The target is a putative toxin-antitoxin system toxin component of the PIN family, from Pseudomonadota.

Target sequence, possibly a single domain of the protein: MRWVLDTNVIVAAFRSRDGASNQILRHAIDQRFDLLLSTALFLEYEAVLKRDEIRAVPRHSLSDVDRIMASIAALATPVDILFRTRPRLRDAGDEMILEVALNGMASAIVTHNLRDFETHPPPECEVLVPRVALEKLIK

Starting nanobody (VHH), numbered sequentially along the chain: EVQLVESGGGLVQPGGSLRLSCAASGGSLSTYGMGWFRQAPGKEREFVAAINWSGGFKAYADSVKGRFTISADNSKNTAYLQMNSLKPEDTAVYYCAKLKGLYDFDWGQGTLVTVSS

Modelled complex:
């Protein structure tokens, strides 16, 4: 299984160690799926996780975010962006997710916001909320 | 069990270069990421660089981007950190790490890098 995680899933993963999003990342370490990532999306994850309002709940230092980013980098499968999405129909964040999914031949996009991706999903690509995605990993 | 051994530290003048090595030995190591962290006296251990063994994905802390390069040689089970344009603030004990969980790493013993005139 080849999956792309929307930035909001990454944020949720580090707000709660017991949540579905956190468990999904632990399954990536166990190689239950390939976490697809581009350099641009990796940098977006880092920028969002370093925002003061995101680090306040739960409280994370910048050093804690660096440890998180080290973990994500270590388990990610790199995707080179050879094809851009056409036309631009969404904001830059959604476009990065779609580009990784297309160029990496993702089987799923995992997101808290299904509506962001339901209109034009990549071919043979599901759009899943974290709880549903986790159910696929544990069954 | 996997053991990690760092080497290549030493004393270097500002503007100089060093290459650190992290050799992994023991059980199967076929599918895990590795990273470099550093700890200066009186400070928290901080991230430096990470690499994905299977995909070659690389990440760097902002403070070292453009100066440090992480690489790996899968045939030798070894990760490297090439450190160029070294500054006194790079002085620290450098640790390599194996990813064990999201918040849990296996650490090497560390190798000291001192950047001083």
């Amino acid at each position: 299984m080849r999956w792309v995680l929307d930035t909001n899933v990454i944020v949720a993963a580090f707000r709660s160690r017991d949540g579905a999003s956190n468990q999904i990342l632990r399954h990536a370490i166990d190689q239950r799926f390939d976490l697809l990532l581009s350099t641009a999306l990796f940098l977006e994850y880092e920028a969002v996780l370093k925002r003061d309002e995101i680090r306040a709940v739960p409280r994370h230092s910048l050093s804690d975010v660096d440890r998180i980013m080290a973990s994500i980098a270590a388990l990610a499968t790199p995707v080179d962006i050879l094809f851009r999405t056409r036309p631009r129909l969404r904001d830059a964040g959604d476009e990065m997710i779609l580009e990784v999914a297309l160029n990496g031949m993702a089987s799923a996009i995992v997101t808290h916001n299904l509506r962001d991706f339901e209109t034009h999903p990549p071919p043979e690509c599901e759009v899943l909320v974290p709880r549903v995605a986790l159910e696929k990993l544990i069954k | 069990e996997v053991q990690l051994v760092e080497s290549g530290g030493g004393l270097v003048q500002p503007g100089g270069s060093l290459r650190l090595s992290c050799a992994a030995s023991g059980g199967s190591l076929s599918t895990y990421g590795m990273g470099w962290f550093r700890q200066a006296p009186g400070k928290e251990r901080e991230f430096v660089a990470a690499i994905n063994w299977s995909g070659g994905f690389k990440a760097y802390a902002d403070s070292v981007k453009g100066r440090f390069t992480i690489s790996a040689d899968n045939s030798k089970n070894t990760a490297y950190l090439q450190m160029n344009s070294l500054k006194p603030e790079d002085t620290a004990v450098y640790y390599c790490a194996k990813l064990k969980g999201l918040y849990d790493f296996d650490w090497g013993q560390g190798t000291l890098v001192t950047v001083s005139s």

All structures and binding effects described here were computed, and none was measured in an experiment.

In trial 1, the edit Phe57Gly in the nanobody's CDR2 was predicted to bind far worse than the starting design. The phenyl ring had rested against a largely nonpolar patch of the target, formed by Leu37, Phe42, Ala73, Ala76 and Pro78. Glycine has no side chain to cover that surface, and the variant could not be docked with confidence, suggesting that the ring was an anchor.

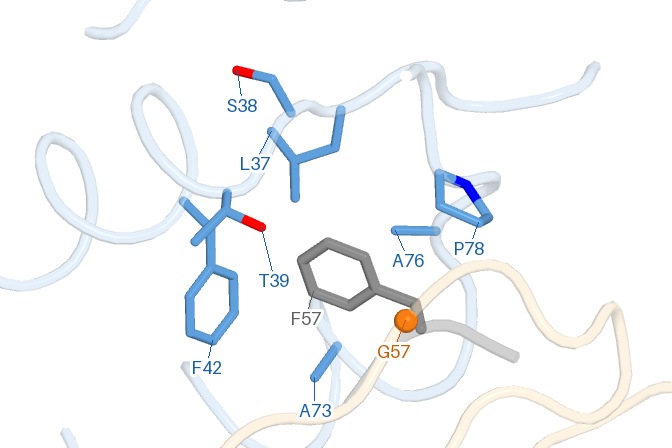
Phe57Gly laid onto the earlier pose near target Leu37, Phe42 and Pro78, with the old side chain gray, the new residue orange and the target's residues blue. Throughout, dashed lines are the polar contacts of just the one model drawn; the discussion ignores those that don't recur across predictions.

Trial 2 combined Leu99Ser and Leu102Met in CDR3, and predicted binding was weaker. Leu99 had packed against the target's Ser71, Ala74 and Leu75, whereas the small, polar serine only grazed Ser71. Met102 kept the contacts with target Leu25 and Ile29 but lost Phe14 and Arg26. A new hydrogen bond from the binder's Gly101 backbone to target Ser71 apparently did not make up for the reduced packing. The starting design remained the current lead.

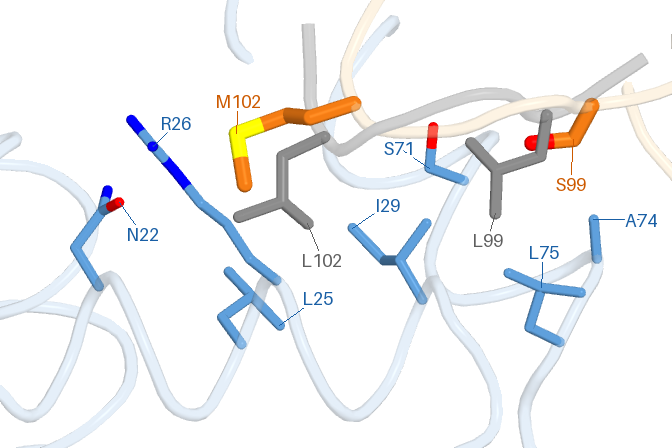
Leu99Ser and Leu102Met beside target Leu25, Ile29, Ser71 and Leu75.

Trial 3 introduced Gly55Met in CDR2 and Tyr103Phe in CDR3, a pair predicted to boost binding. Gly55 had only brushed the target's Pro78, while methionine reached far enough to lie against Thr77. Tyr103 had contacted target Phe14, Arg17 and Ile68; without the hydroxyl, Phe103 kept Ile68 and formed a backbone hydrogen bond to Ser71. Either the added reach or the less polar ring could have helped. Both edits were carried forward in the current lead.

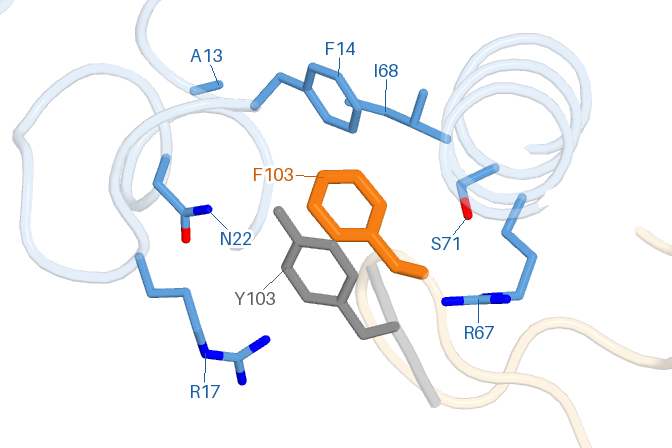
Tyr103Phe near target Phe14, Arg17, Ile68 and Ser71.

With Phe57Tyr and the CDR3 edit Phe105Tyr, trial 4 was predicted to bind far worse than the current lead. Phe57 had covered the patch around target Leu37 and Phe42, and Phe105 had lain against Ala70 and Ser71 on a target helix. Each edit added a hydroxyl, which is costly to bury without a suitable partner, but no reliable pose emerged to show whether either was buried.

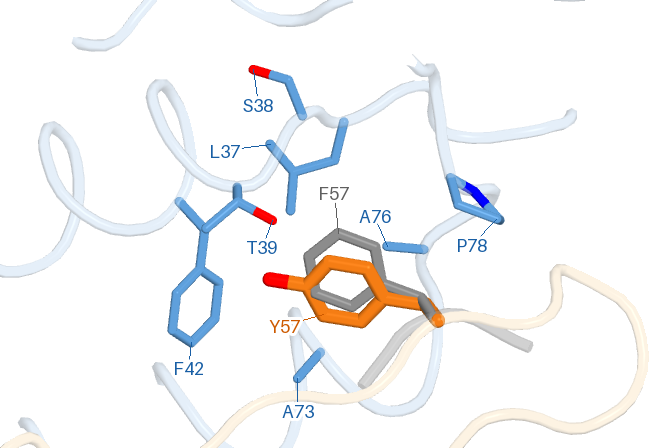
Phe57Tyr laid onto the earlier pose, with target Leu37, Phe42, Ala73 and Pro78.

Phe105Trp, in trial 5, left predicted binding about the same. The larger indole retained the packing on target Ala70 and Ser71, reached Ala74 and hydrogen bonded to Ser71. Elsewhere, the binder's Asn52 gained contact with target Leu75, while the backbone of framework Arg45 lost its hydrogen bond to target Ser63. Gains and losses may have cancelled, and the current lead kept phenylalanine.

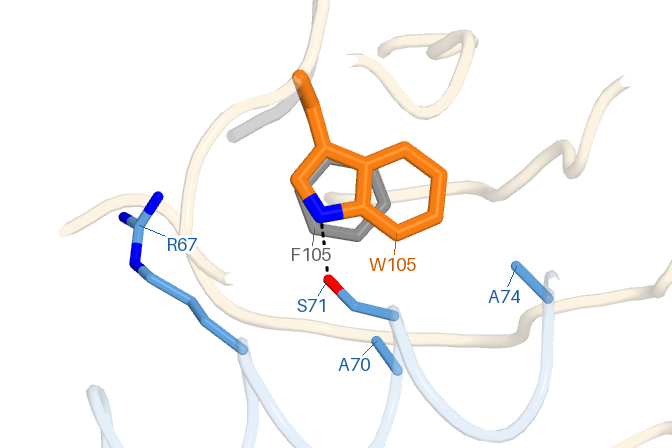
Phe105Trp against target Ala70, Ser71 and Ala74.

In trial 6, Gly33Asp in CDR1 was predicted to diminish binding sharply. Glycine had made only glancing contact with the target's Ala74, and the aspartate variant had no dependable pose. A light contact need not mean spare room: a carboxylate here may have been both crowded and poorly matched to the alanine's methyl group.

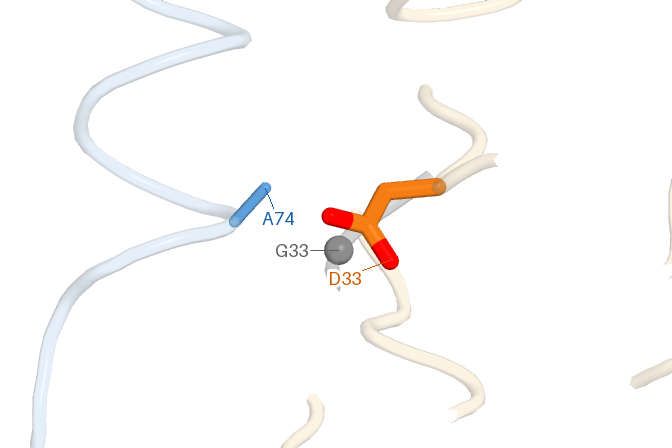
Gly33Asp near target Ala74.

Predicted binding was also much weaker with Leu102Tyr in trial 7. Like leucine, tyrosine packed against target Leu25, Arg26 and Ile29, and it added a hydrogen bond to Asn22. The binder's Met55 also gained contact with target Pro78. However, binder Asn52 lost a hydrogen bond to the backbone of target Leu75, and binder Asp62 came close to the like-charged target Glu46. The bulky ring may have shifted the whole nanobody at a cost exceeding its local gain.

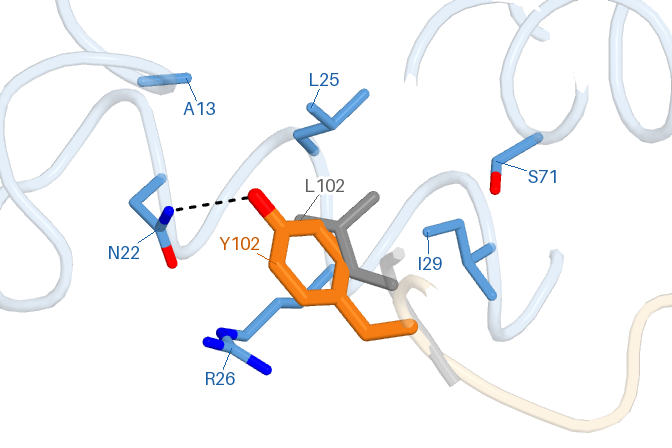
Leu102Tyr among target Asn22, Leu25, Arg26 and Ile29.

Trial 8 made the CDR2 edit Ala50Val, and the variant was predicted to bind far worse. Alanine had lightly touched the target's Ala70 and Ala73. Valine packed against Ala74 instead, and the bond between binder Asn52 and the target Leu75 backbone again disappeared. The branched side chain may have acted as a wedge where the two proteins needed to sit close.

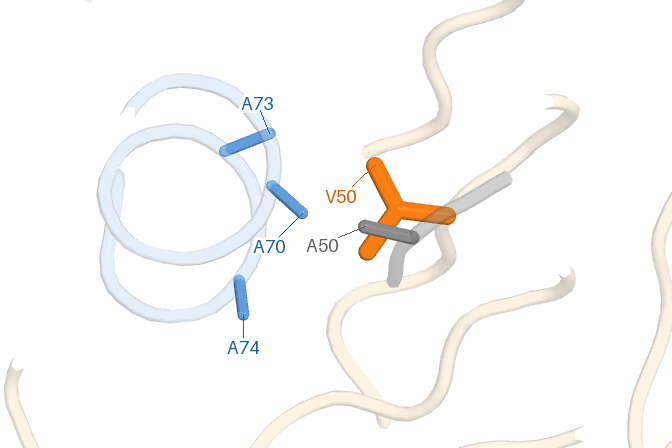
Ala50Val facing target Ala70, Ala73 and Ala74.

For Gly33Ser with Leu99Gln, in trial 9, predicted binding was far weaker. Gly33 and Leu99 had both faced target Ala74, with the leucine also covering Ser71 and Leu75. The edits put polar groups beside this mostly nonpolar surface and may have crowded it, but without a trustworthy pose their effects could not be examined.

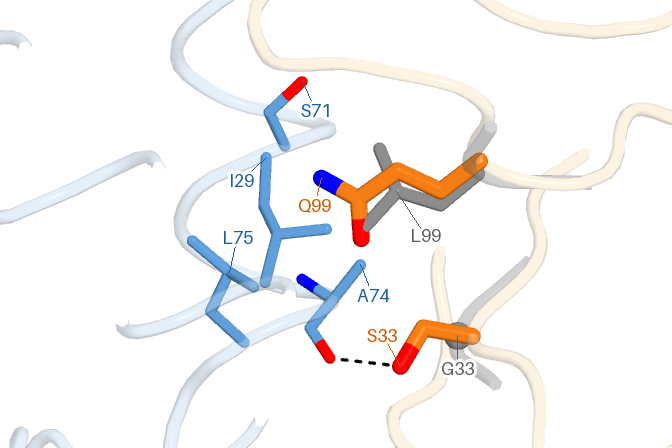
Gly33Ser and Leu99Gln near target Ile29, Ser71, Ala74 and Leu75.

In trial 10, Asn52Ser in CDR2 was predicted to bind better. Asparagine had packed on target Ala74 and hydrogen bonded to the backbone at Leu75 and Ala76. Serine kept the packing and only the Ala76 bond, so the contacts alone did not explain the gain. Perhaps the shorter side chain met the target's backbone with less strain. The variant became the current lead.

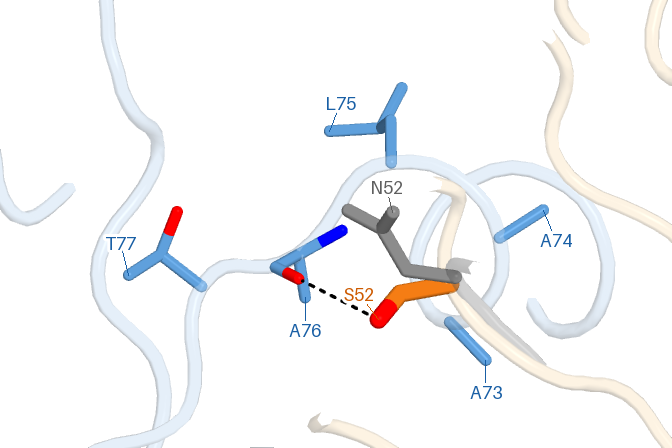
Asn52Ser beside target Ala74, Leu75 and Ala76.

Trial 11 paired Phe57Arg with Leu102Phe, which together were predicted to diminish binding greatly. Phe57 had covered its usual target patch, now including Ser38, while Leu102 had packed on Leu25, Arg26 and Ile29 and bonded through its backbone to Ser71. The variant's placement was too uncertain to interpret. A charge on the nonpolar patch or another ring at position 102 could each have been responsible.

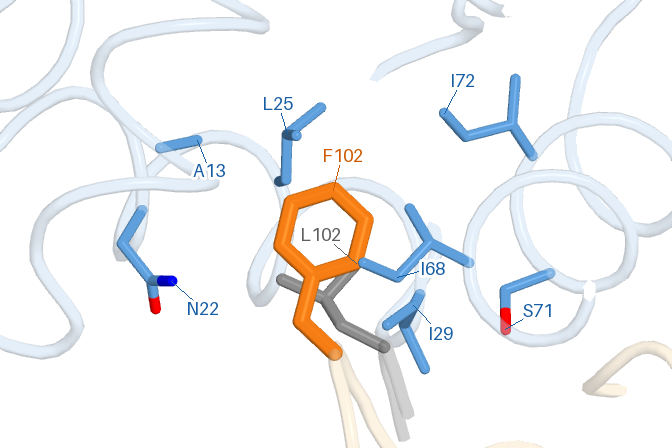
Leu102Phe near target Asn22, Leu25, Ile29 and Ser71.

Phe105Tyr was made alone in trial 12, and predicted binding was much weaker. Tyrosine exchanged packing on target Ala70 and Ser71 for hydrogen bonds to Ser71 and the Arg67 backbone. Nearby, the binder's Leu99 lost target Ile29 and Leu75, and Gly101 lost its backbone bond to Ser71. Since tryptophan had been tolerated, size alone was an unlikely cause; satisfying the hydroxyl may have pulled CDR3 out of place. This edit might also have accounted for trial 4, leaving the effect of Tyr57 unresolved.

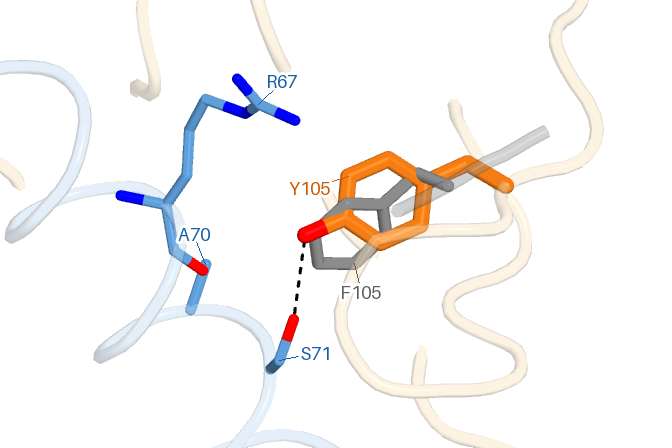
Phe105Tyr beside target Arg67, Ala70 and Ser71.

Trial 13, with Leu99Phe and Leu102Ile, was predicted to bind far worse. Phe99 kept target Ser71 and Ala74 and gained Ala70, but gave up Ile29 and Leu75. Ile102 kept Leu25 and Ile29, losing Arg26 and the backbone bond to Ser71. The binder's Phe103 also lost target Phe14, and Phe105 lost Ala70 and Ser71. Both replacements were hydrophobic, so shape seemed to matter, with the new ring possibly displacing Phe105.

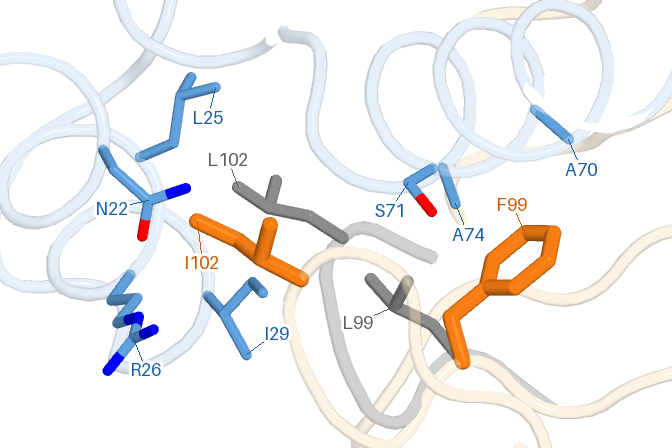
Leu99Phe and Leu102Ile near target Leu25, Ile29, Ala70 and Ala74.

With Ile51Met in CDR2, trial 14 left predicted binding essentially unchanged. Both residues only skimmed the target's Ala73 and Ala74, suggesting that this side chain contributed little to the interface. Binder Ser52 gained a backbone-to-backbone hydrogen bond with target Ala73, without evident benefit, and the edit was not kept.

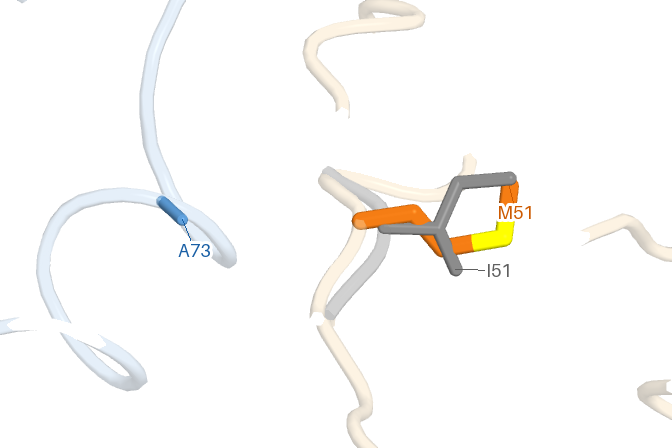
Ile51Met near target Ala73.

Gly33Asn, in trial 15, was predicted to diminish binding severely. In place of glycine's slight contact with target Ala74, there was again no credible pose. Asparagine resembles aspartate but is neutral, so charge alone could not explain the results here. Lack of room, or a backbone shape favoring glycine, would fit all three replacements.

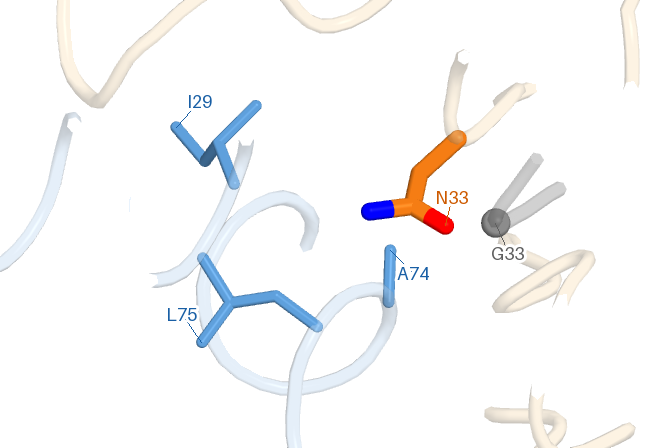
Gly33Asn with target Ile29, Ala74 and Leu75.

In trial 16, predicted binding was stronger with Met55Lys. By this stage methionine had no persistent contact with the target. Lysine packed along the target loop at Ala76 and Thr77 and hydrogen bonded to the Leu75 backbone. Its long hydrocarbon stem and terminal amine probably suited a surface offering both packing and an accessible carbonyl. This variant became the current lead.

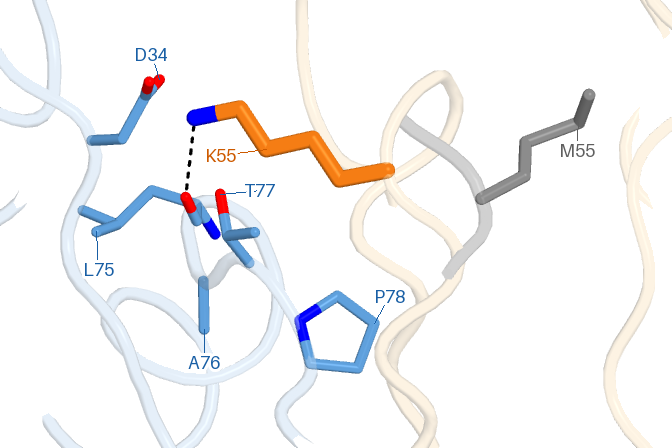
Met55Lys, with the old binder laid onto the new pose, near target Asp34, Leu75, Ala76 and Thr77.

Trial 17 joined Leu99Ile to Phe105Arg and was predicted to bind worse. Ile99 lost target Ile29 and Leu75 while gaining Ala70. Arg105 replaced packing on target Arg67, Ala70 and Ser71 with hydrogen bonds to Ser71 and the Arg67 backbone, much as tyrosine had. Binder Ala50 gained contact with target Ala70, but framework Phe37 lost Arg67 and Ala70, and Arg45 lost its bond to Ser63. Polar bonds again seemed a poor exchange for packing, although the two edits were not separated.

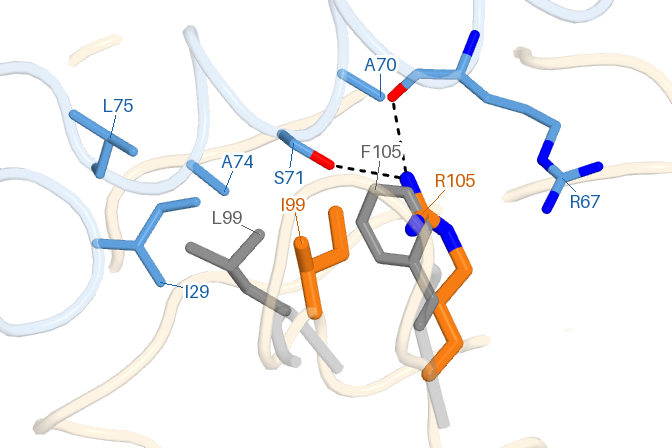
Leu99Ile and Phe105Arg near target Ile29, Arg67, Ala70 and Ser71.

The best design overall came from trial 16 and carried Asn52Ser, Gly55Lys and Tyr103Phe relative to the start. It was predicted to bind far better than the starting nanobody, with a confidently modelled interface.

Final sequence: EVQLVESGGGLVQPGGSLRLSCAASGGSLSTYGMGWFRQAPGKEREFVAAISWSKGFKAYADSVKGRFTISADNSKNTAYLQMNSLKPEDTAVYYCAKLKGLFDFDWGQGTLVTVSS

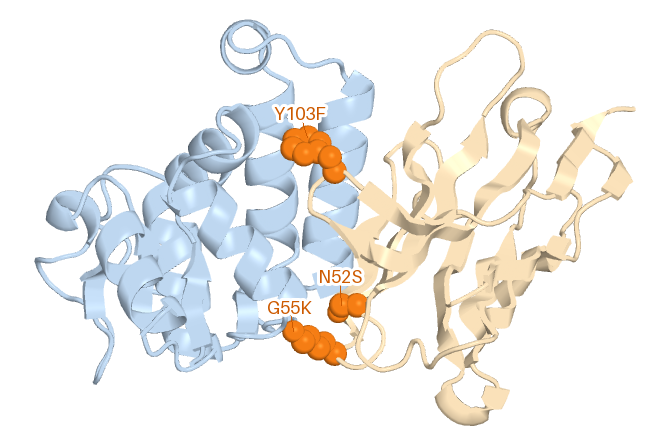
The final complex, with the target pale blue, the binder pale orange and the side chains that differ from the start as orange spheres.

For this target, the predictions favor close, largely nonpolar packing around the helical stretch from Ser63 to Leu75. On the binder, they favor phenylalanine at 57 over the target's Leu37 and Phe42 patch, and phenylalanine or tryptophan at 105 against Ala70 and Ser71. Leucines at 99 and 102 cover target Leu25, Ile29, Ala74 and Leu75 between them, and Phe103 lies against Phe14 and Ile68, although positions 99 and 103 were only edited alongside others. Framework Phe37 and Phe47, never varied, also rest on the helix at target Ala70.

Polar side chains are favored where they can meet the target's backbone at Leu75 and Ala76, with a short serine at binder position 52 and a long lysine at 55. The predictions argue against enlarging the binder's Gly33 or Ala50, removing the ring at 57, or placing tyrosine at 102 or 105. Extra hydrogen bonds did not improve predicted binding when they came at the expense of the surrounding fit.